# Designing a minibinder against an Electrothrix TPR protein

The target is a tetratricopeptide repeat-containing protein from Electrothrix.

Target sequence: MTEENSITYNAAISIIMPFDNLFHRLSELIFNGCFPSSVHDQLAGELVKARLMKASARFDEALEVVDSTLHRLPDYPEALLLKAQILWEGYGNYPAAKACLQHVLQMKKMKNEQDETVRRWSENLLKEMLEEKRAQNRRAKADKRRR

Starting binder: MSELDKEFNRLVEELEKAPPEEMAAIFEKKAPVIKGMFEEQIEKIESEKQRKILKRDMIQFLYFNRKRAKSIVKKALNQ

Folding the sequences together gives this model.
Amino acid sequence: MTEENSITYNAAISIIMPFDNLFHRLSELIFNGCFPSSVHDQLAGELVKARLMKASARFDEALEVVDSTLHRLPDYPEALLLKAQILWEGYGNYPAAKACLQHVLQMKKMKNEQDETVRRWSENLLKEMLEEKRAQNRRAKADKRRR
Amino acid sequence: MSELDKEFNRLVEELEKAPPEEMAAIFEKKAPVIKGMFEEQIEKIESEKQRKILKRDMIQFLYFNRKRAKSIVKKALNQ
Repeated sequence: MTEENSITYNAAISIIMPFDNLFHRLSELIFNGCFPSSVHDQLAGELVKARLMKASARFDEALEVVDSTLHRLPDYPEALLLKAQILWEGYGNYPAAKACLQHVLQMKKMKNEQDETVRRWSENLLKEMLEEKRAQNRRAKADKRRR
Repeated sequence: MSELDKEFNRLVEELEKAPPEEMAAIFEKKAPVIKGMFEEQIEKIESEKQRKILKRDMIQFLYFNRKRAKSIVKKALNQ
């Protein structure tokens, strides 16, 4: 992560902190007030935690939770999308993030409206990542010419 | 404490008092207000890339939590 990107993430964290408190409290209330009846409902609660960790720039912790979730439910579109977001935003790992998004896009059976929405968001993120990667390559090539 | 922090705490307090079947409705009522307040804070960030990421995070968080709350209520009503 460059010095500029680090400064940008630090500024974003100061805005995220109130959001983090609400999301954490909301997740506990929903889970404690309505006991989940399925593995999918239990894992959905874990993904809320992972999203909060990512939003707070706690990328290693967020990735651990998402990987644990995917070990239990490997074809989980929400988890795959979140993993791609963590890998791209936190690590700049284009190949690994792309693989997660392609996994979502290659799934033949979407079970509900939520999964279709996640598919659409996965397509959009993949396009965005490709454009950003191309821009990064152009900047790197330009910097080498000046040397 | 920021105005955004105050609104968050009020929402949390309202949800703590509510029965589980009412949580989705309370969240849907408050979500646009919270979204608007968050967007105001996000616009203060200089980086366009970071603003885009944070707006996407907010949209996705609100979407998934609303869907989860509705799913829990639906299952409870089918019992």

Every structure and outcome here comes from prediction, not from measured binding.

## Helix 3 and its neighbours

Problem 1. How does the binder fare with R56->K/F64->M/I72->E/K75->Q, all in helix 3?

Solution. The candidate ranks far worse than its parent, the starting design, and has no reliable pose. In the parent, R56 forms salt bridges with target E89 and E128, and K75 with target D41. F64 lies against target V118 and W121, and I72 against target I30. Disturbing charge pairs and hydrophobic contacts together may be too much.

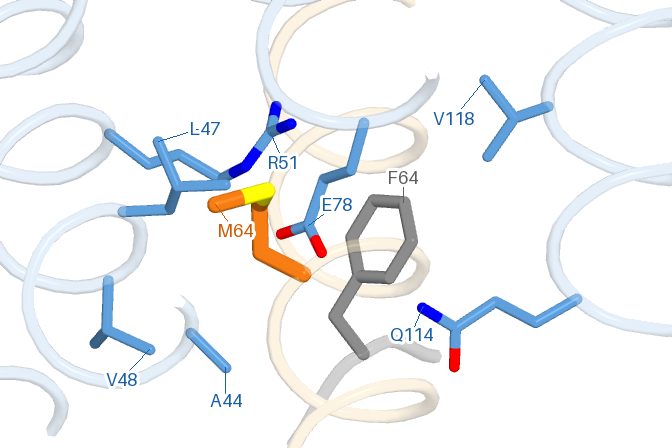
F64->M near target R51, E78 and V118, laid onto the parent's pose, with the old side chain gray, the new orange and target residues blue. These views use one predicted model apiece and draw its polar contacts as dashes; some don't hold up in repeat predictions, and the text doesn't count them.

Problem 2. What follows from F8->R/M23->I/L54->M/N65->E, spread over all three helices?

Solution. The ranking is about level, so the parent stays. The binder shifts, and R8 trades target F19 and L22 for a hydrogen bond to the S14 backbone. I23 moves from target L29 to L22 and L26, E65 meets target F23, and M54 loses target A12 and I16. Gains and losses may cancel.

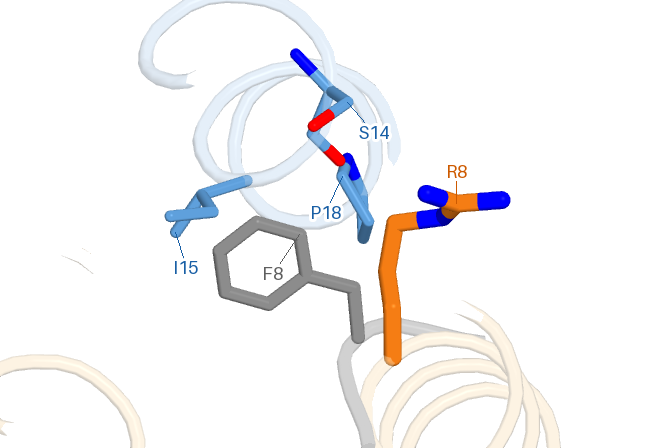
F8->R near target S14, I15 and P18, with the old binder laid onto the new pose.

Problem 3. Does Q50->K/N65->F/K74->N, in helix 3, change the prediction?

Solution. Hardly, and the parent is kept. N65 only grazed the target, whereas F65 rests against target F23 and L26. K50 keeps target T8 but loses Y9, and position 74 makes no lasting contact either way. The added hydrophobic contact brings no net gain here.

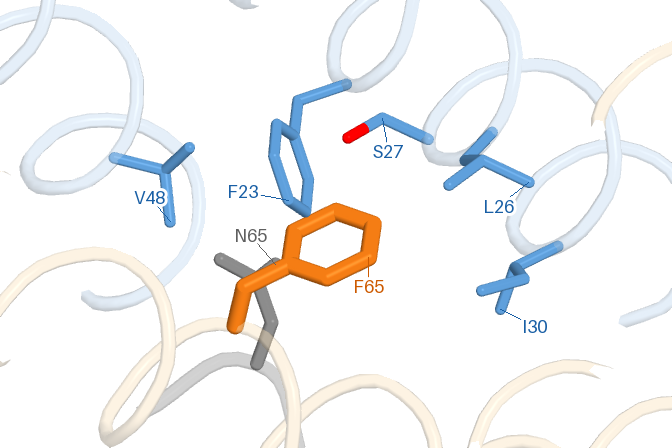
N65->F near target F23, L26 and I30.

Problem 4. What happens with E16->D in helix 1 and R56->K/F61->Y in helix 3?

Solution. E16->D/R56->K/F61->Y is predicted to weaken binding greatly, leaving no trustworthy pose. The parent's E16 pairs with target R25, and its F61 sits among target F23, V48, R51 and L52. Shorter charged side chains may reach their partners poorly, and tyrosine brings a hydroxyl into largely nonpolar surroundings.

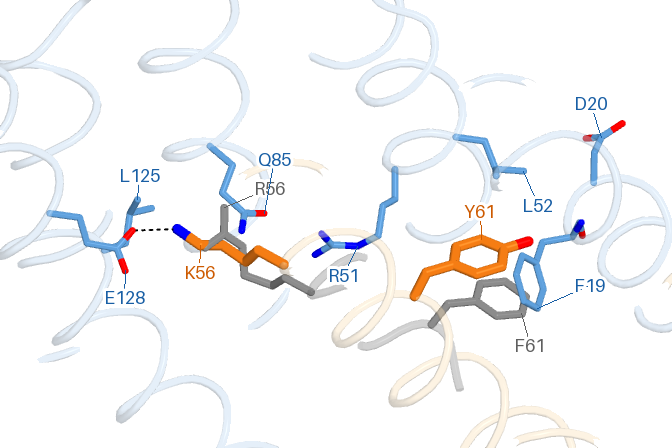
F61->Y/R56->K near target R51, L52 and E128.

Problem 5. Where does E16->K/F64->V/K75->N land?

Solution. It comes out behind in the prediction. K16 still touches target L29 but cannot pair with R25, and N75 loses the salt bridge to target D41. The small V64 merely brushes target E78, where phenylalanine also reached Q114, V118 and W121. Any of these losses could contribute.

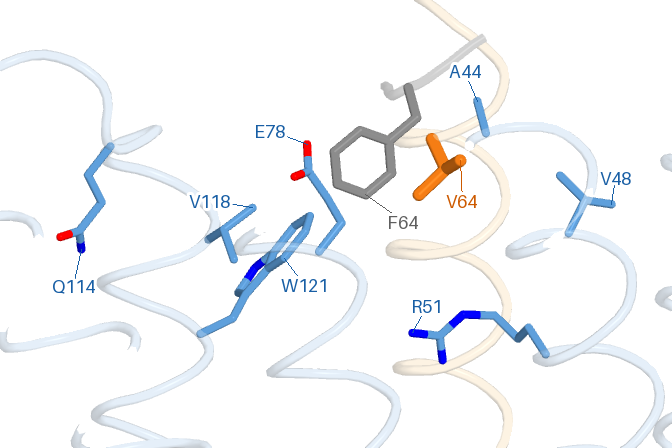
F64->V near target E78, V118 and W121.

## Helix 1 and the middle of helix 3

Problem 6. What is the effect of F8->M/M37->I/K67->Q, one replacement per helix?

Solution. This candidate ranks better and becomes the parent. Flexible M8 keeps target F19 and L22 while releasing P18. Position 37 has no stable contact before or after, and Q67 gives up a salt bridge with target E113. Binder F61 gains target I16, but the contacts offer no clear explanation.

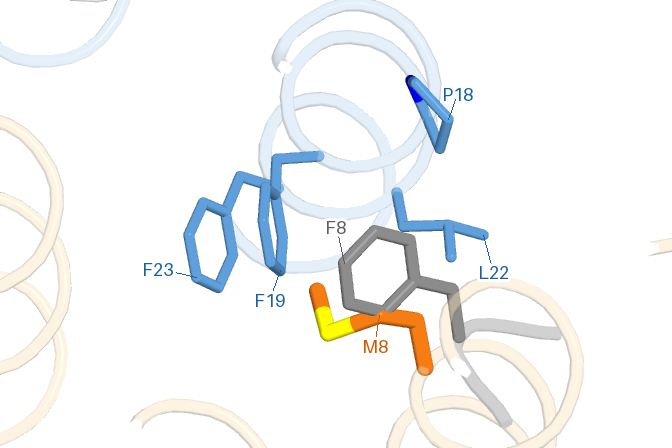
F8->M near target P18, F19 and L22.

Problem 7. How does I59->S/Q60->K, midway along helix 3, compare?

Solution. The pair is predicted to diminish binding. S59 loses a faint contact with target W121. Q60 hydrogen-bonded to target R51 and Q85, while K60 only lies against them. Glutamine can both donate and accept hydrogen bonds, so it probably suits this spot better than a positive charge beside arginine.

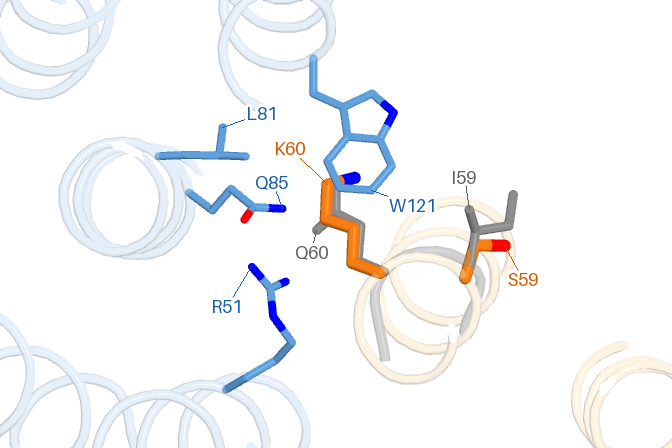
Q60->K/I59->S near target R51, Q85 and W121.

Problem 8. What comes of M8->F/E16->K/Y63->F/N65->F, in helices 1 and 3?

Solution. Predicted binding is essentially unchanged, and the parent stands. F8 regains target P18 but loses L22, and K16 swaps a glancing contact with target R25 for L29. F65 extends from target L26 to F19 and F23. F63 loses the hydrogen bond to target T117 but still covers Q114, T117 and W121, suggesting that its ring matters more than the hydroxyl.

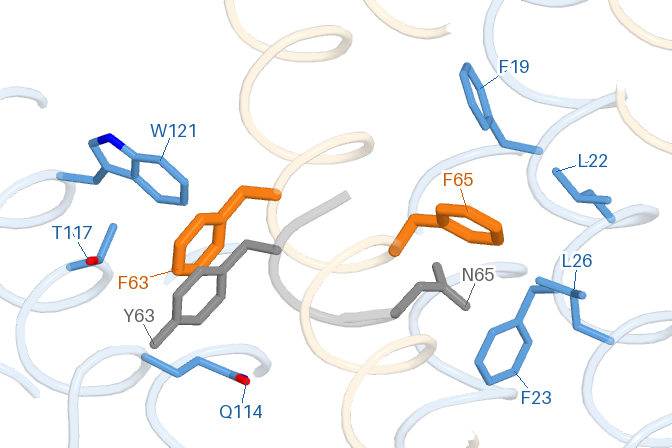
Y63->F/N65->F near target F23, L26, T117 and W121.

Problem 9. How does Q41->W in helix 2 fare alongside R56->K/F61->Y?

Solution. Q41->W/R56->K/F61->Y ranks worse. Bulky W41 only skims target I15, which glutamine contacted more fully, while K56 preserves the salt bridge to target E128. In a shifted pose, Y61 leaves target R51 and L52 and hydrogen-bonds to the backbone of target I16 and D20. Satisfying the hydroxyl may draw the ring out of place.

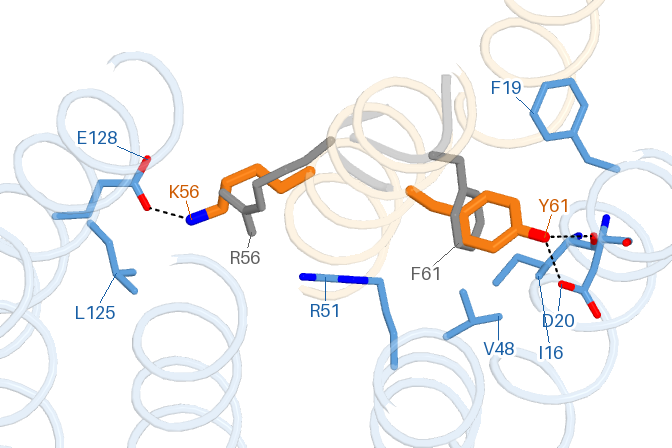
F61->Y/R56->K near target I16, D20 and E128.

## Helix 2 and the charged contacts

Problem 10. What does K30->I/N65->F, in helices 2 and 3, do?

Solution. It is predicted to boost binding greatly, and both replacements are carried forward. Position 30 has no persistent target contact before or after, and F65 touches target L26 as asparagine did. The whole binder moves, however: its D5 and N9 reach target N21, and its L15 meets target L29. Since N65->F also appeared in two level candidates, the gain may depend on K30->I or on the combination.

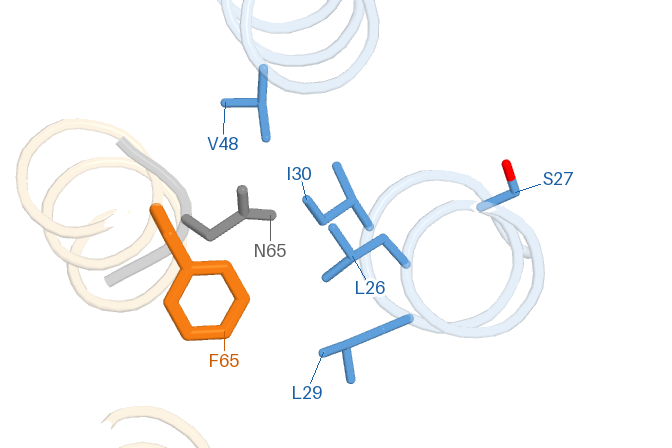
N65->F near target L26, L29 and I30.

Problem 11. What is the outcome of E16->Y/F38->Q/Q67->F/R68->K, across all three helices?

Solution. The candidate falls far behind in the prediction. Y16 removes a like-charge approach to target E28, and F67 touches target Q114 more fully. But Q38 retains only target F19, losing L52 and A55, and K68 lacks arginine's salt bridge with target D41. The binder also lets go of target N21. These losses plausibly outweigh the gains.

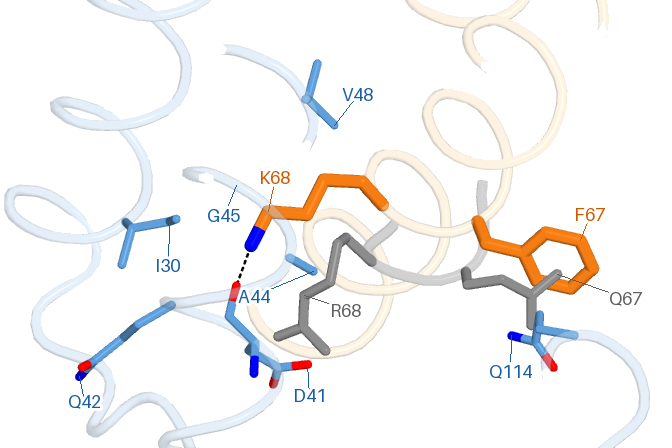
R68->K/Q67->F near target I30, D41 and Q114.

Problem 12. How do helices 2 and 3 respond to F27->R/P32->E/Q50->R/I53->R?

Solution. The set is predicted to strengthen binding and gives the new parent. R27 hydrogen-bonds to the backbone of target L29, a residue that phenylalanine simply leaned on. R53 keeps isoleucine's contact with target E89 and adds a salt bridge to E132, a natural fit for this acidic patch. Positions 32 and 50 remain without regular partners. The new polar bonds may explain the gain, though no replacement is tested alone.

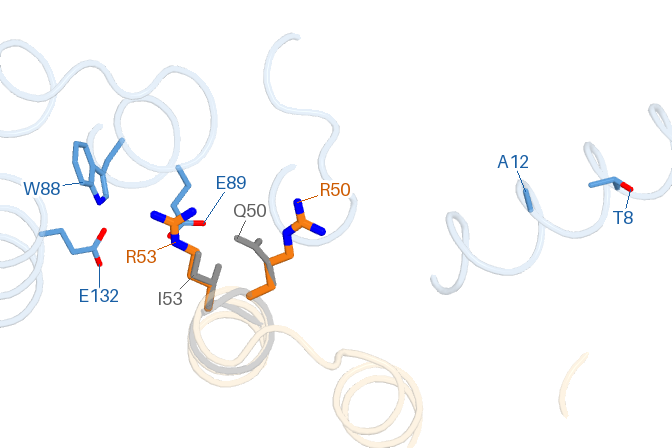
I53->R/Q50->R near target W88, E89 and E132.

## The hydrophobic face

Problem 13. Where does D5->W/I34->K/F38->I/I72->M, involving every helix, rank?

Solution. It ranks far worse. The pose changes and W5 loses target N21. Helix 2 positions 34 and 38 leave target L22 and F19 for the vicinity of R146, while M72 exchanges target I30 and F31 for S27. A charge at 34 and a smaller side chain at 38 probably suit the nonpolar patch poorly.

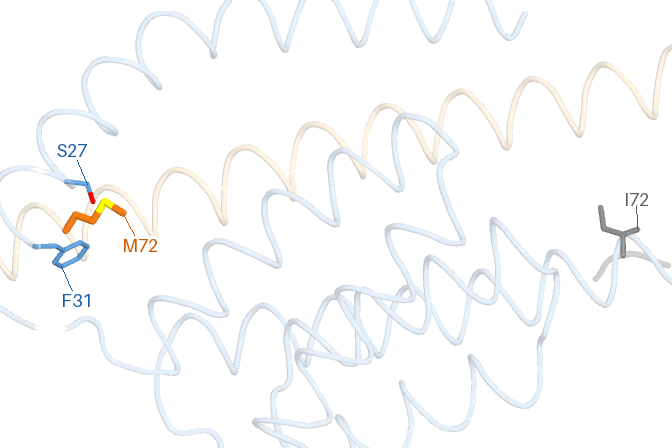
I72->M near target S27 and F31, with the old binder laid onto the new pose.

Problem 14. What results from F61->Y/R68->K/I72->L in helix 3?

Solution. Predicted binding weakens sharply, and the binder is displaced. L72 retains target I30 and F31, but Y61 keeps only target V48 and L52, losing L22 and L26. R68 bonded to both target D41 and the I30 backbone, whereas K68 scarcely reaches D41. Lysine probably cannot match arginine's reach and branched hydrogen bonding.

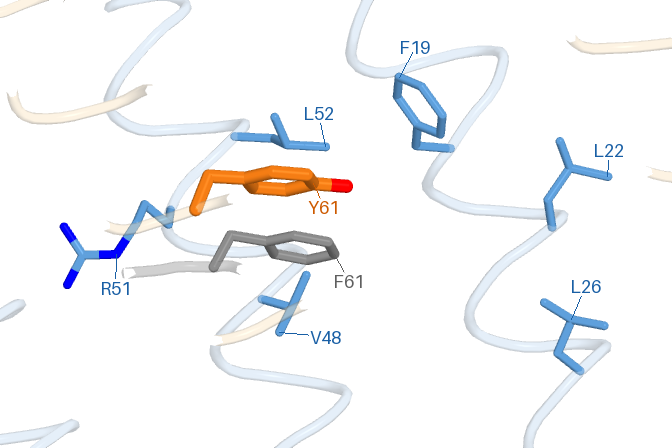
F61->Y near target L22, L26, V48 and L52.

Problem 15. How does R27->P/I34->R/F65->H/S71->M, in helices 2 and 3, perform?

Solution. It comes out far behind in the prediction, with an altered pose. P27 loses the hydrogen bond to target L29, and proline may also distort the helix. R34 moves from target L22 to F19, and M71 drops a marginal contact with target D41. The more polar H65 touches target F23 instead of L26, L29 and I30, which may loosen the hydrophobic core.

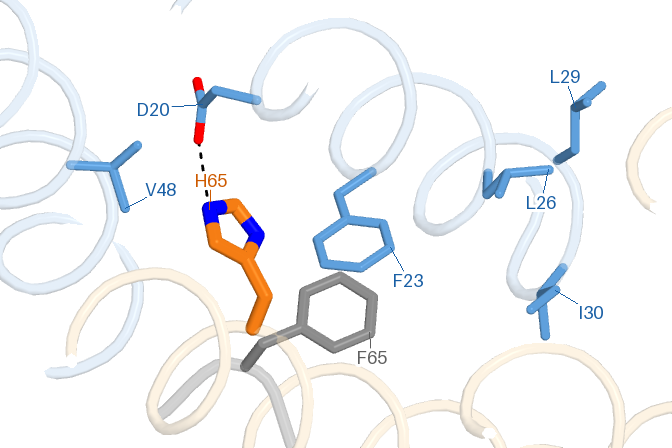
F65->H near target F23, L26, L29 and I30.

Problem 16. What about D5->N/R53->K/F61->V/Y63->F, in helices 1 and 3?

Solution. This candidate ranks worse. N5 makes only fleeting contact with target N21, and K53 keeps target E89 but loses the E132 salt bridge. V61 touches target R51 and L52, apparently too small to span L22, L26 and V48 as well. F63 preserves tyrosine's contacts, making it a less likely cause.

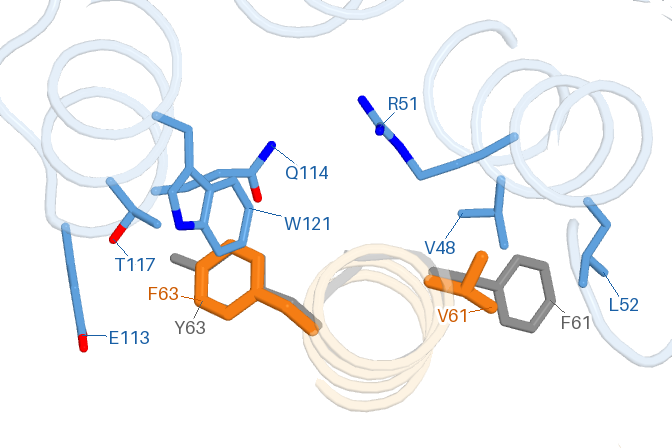
F61->V/Y63->F near target V48, L52 and W121.

## What the target wants

The best design is candidate 12, which carries F8->M/F27->R/K30->I/P32->E/M37->I/Q50->R/I53->R/N65->F/K67->Q. It ranks far better than the start, with a confidently predicted interface.

Final binder: MSELDKEMNRLVEELEKAPPEEMAAIREKIAEVIKGIFEEQIEKIESEKRRKRLKRDMIQFLYFFRQRAKSIVKKALNQ

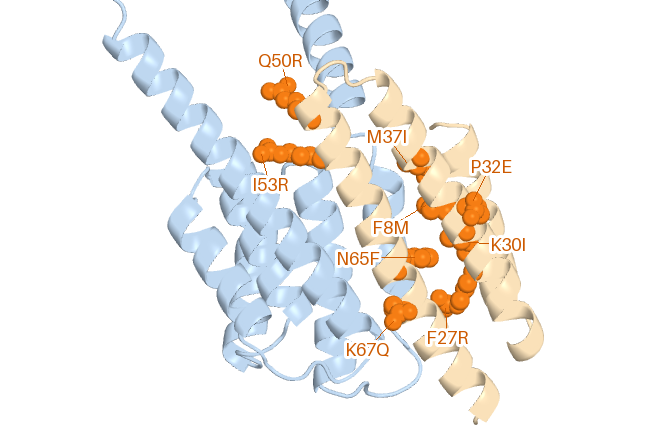
The final complex, with the target pale blue, the binder pale orange and side chains that differ from the start as orange spheres.

The predictions favor a hydrophobic centre. Binder F61 and F65 together cover target L22, L26, L29, I30, V48 and L52, supported by I34, F38 and I72. Aromatic rings at binder 63 and 64 lie against target W121, with either tyrosine or phenylalanine apparently acceptable at 63.

Around this centre, they favor well-matched polar groups: binder R53 and R56 facing target E89, E128 and E132, R68 and K75 facing target D41, and Q60 bonding to target R51 and Q85. Binder D5, M8 and N9 hold helix 1 near target N21, and R27 bonds to the target L29 backbone.

They argue against tyrosine or valine at binder 61, smaller side chains at 38 and 64, positive charge at 34 or 60, and lysine in place of arginine at 53, 56 or 68. Every candidate combines replacements, so these preferences remain inferences.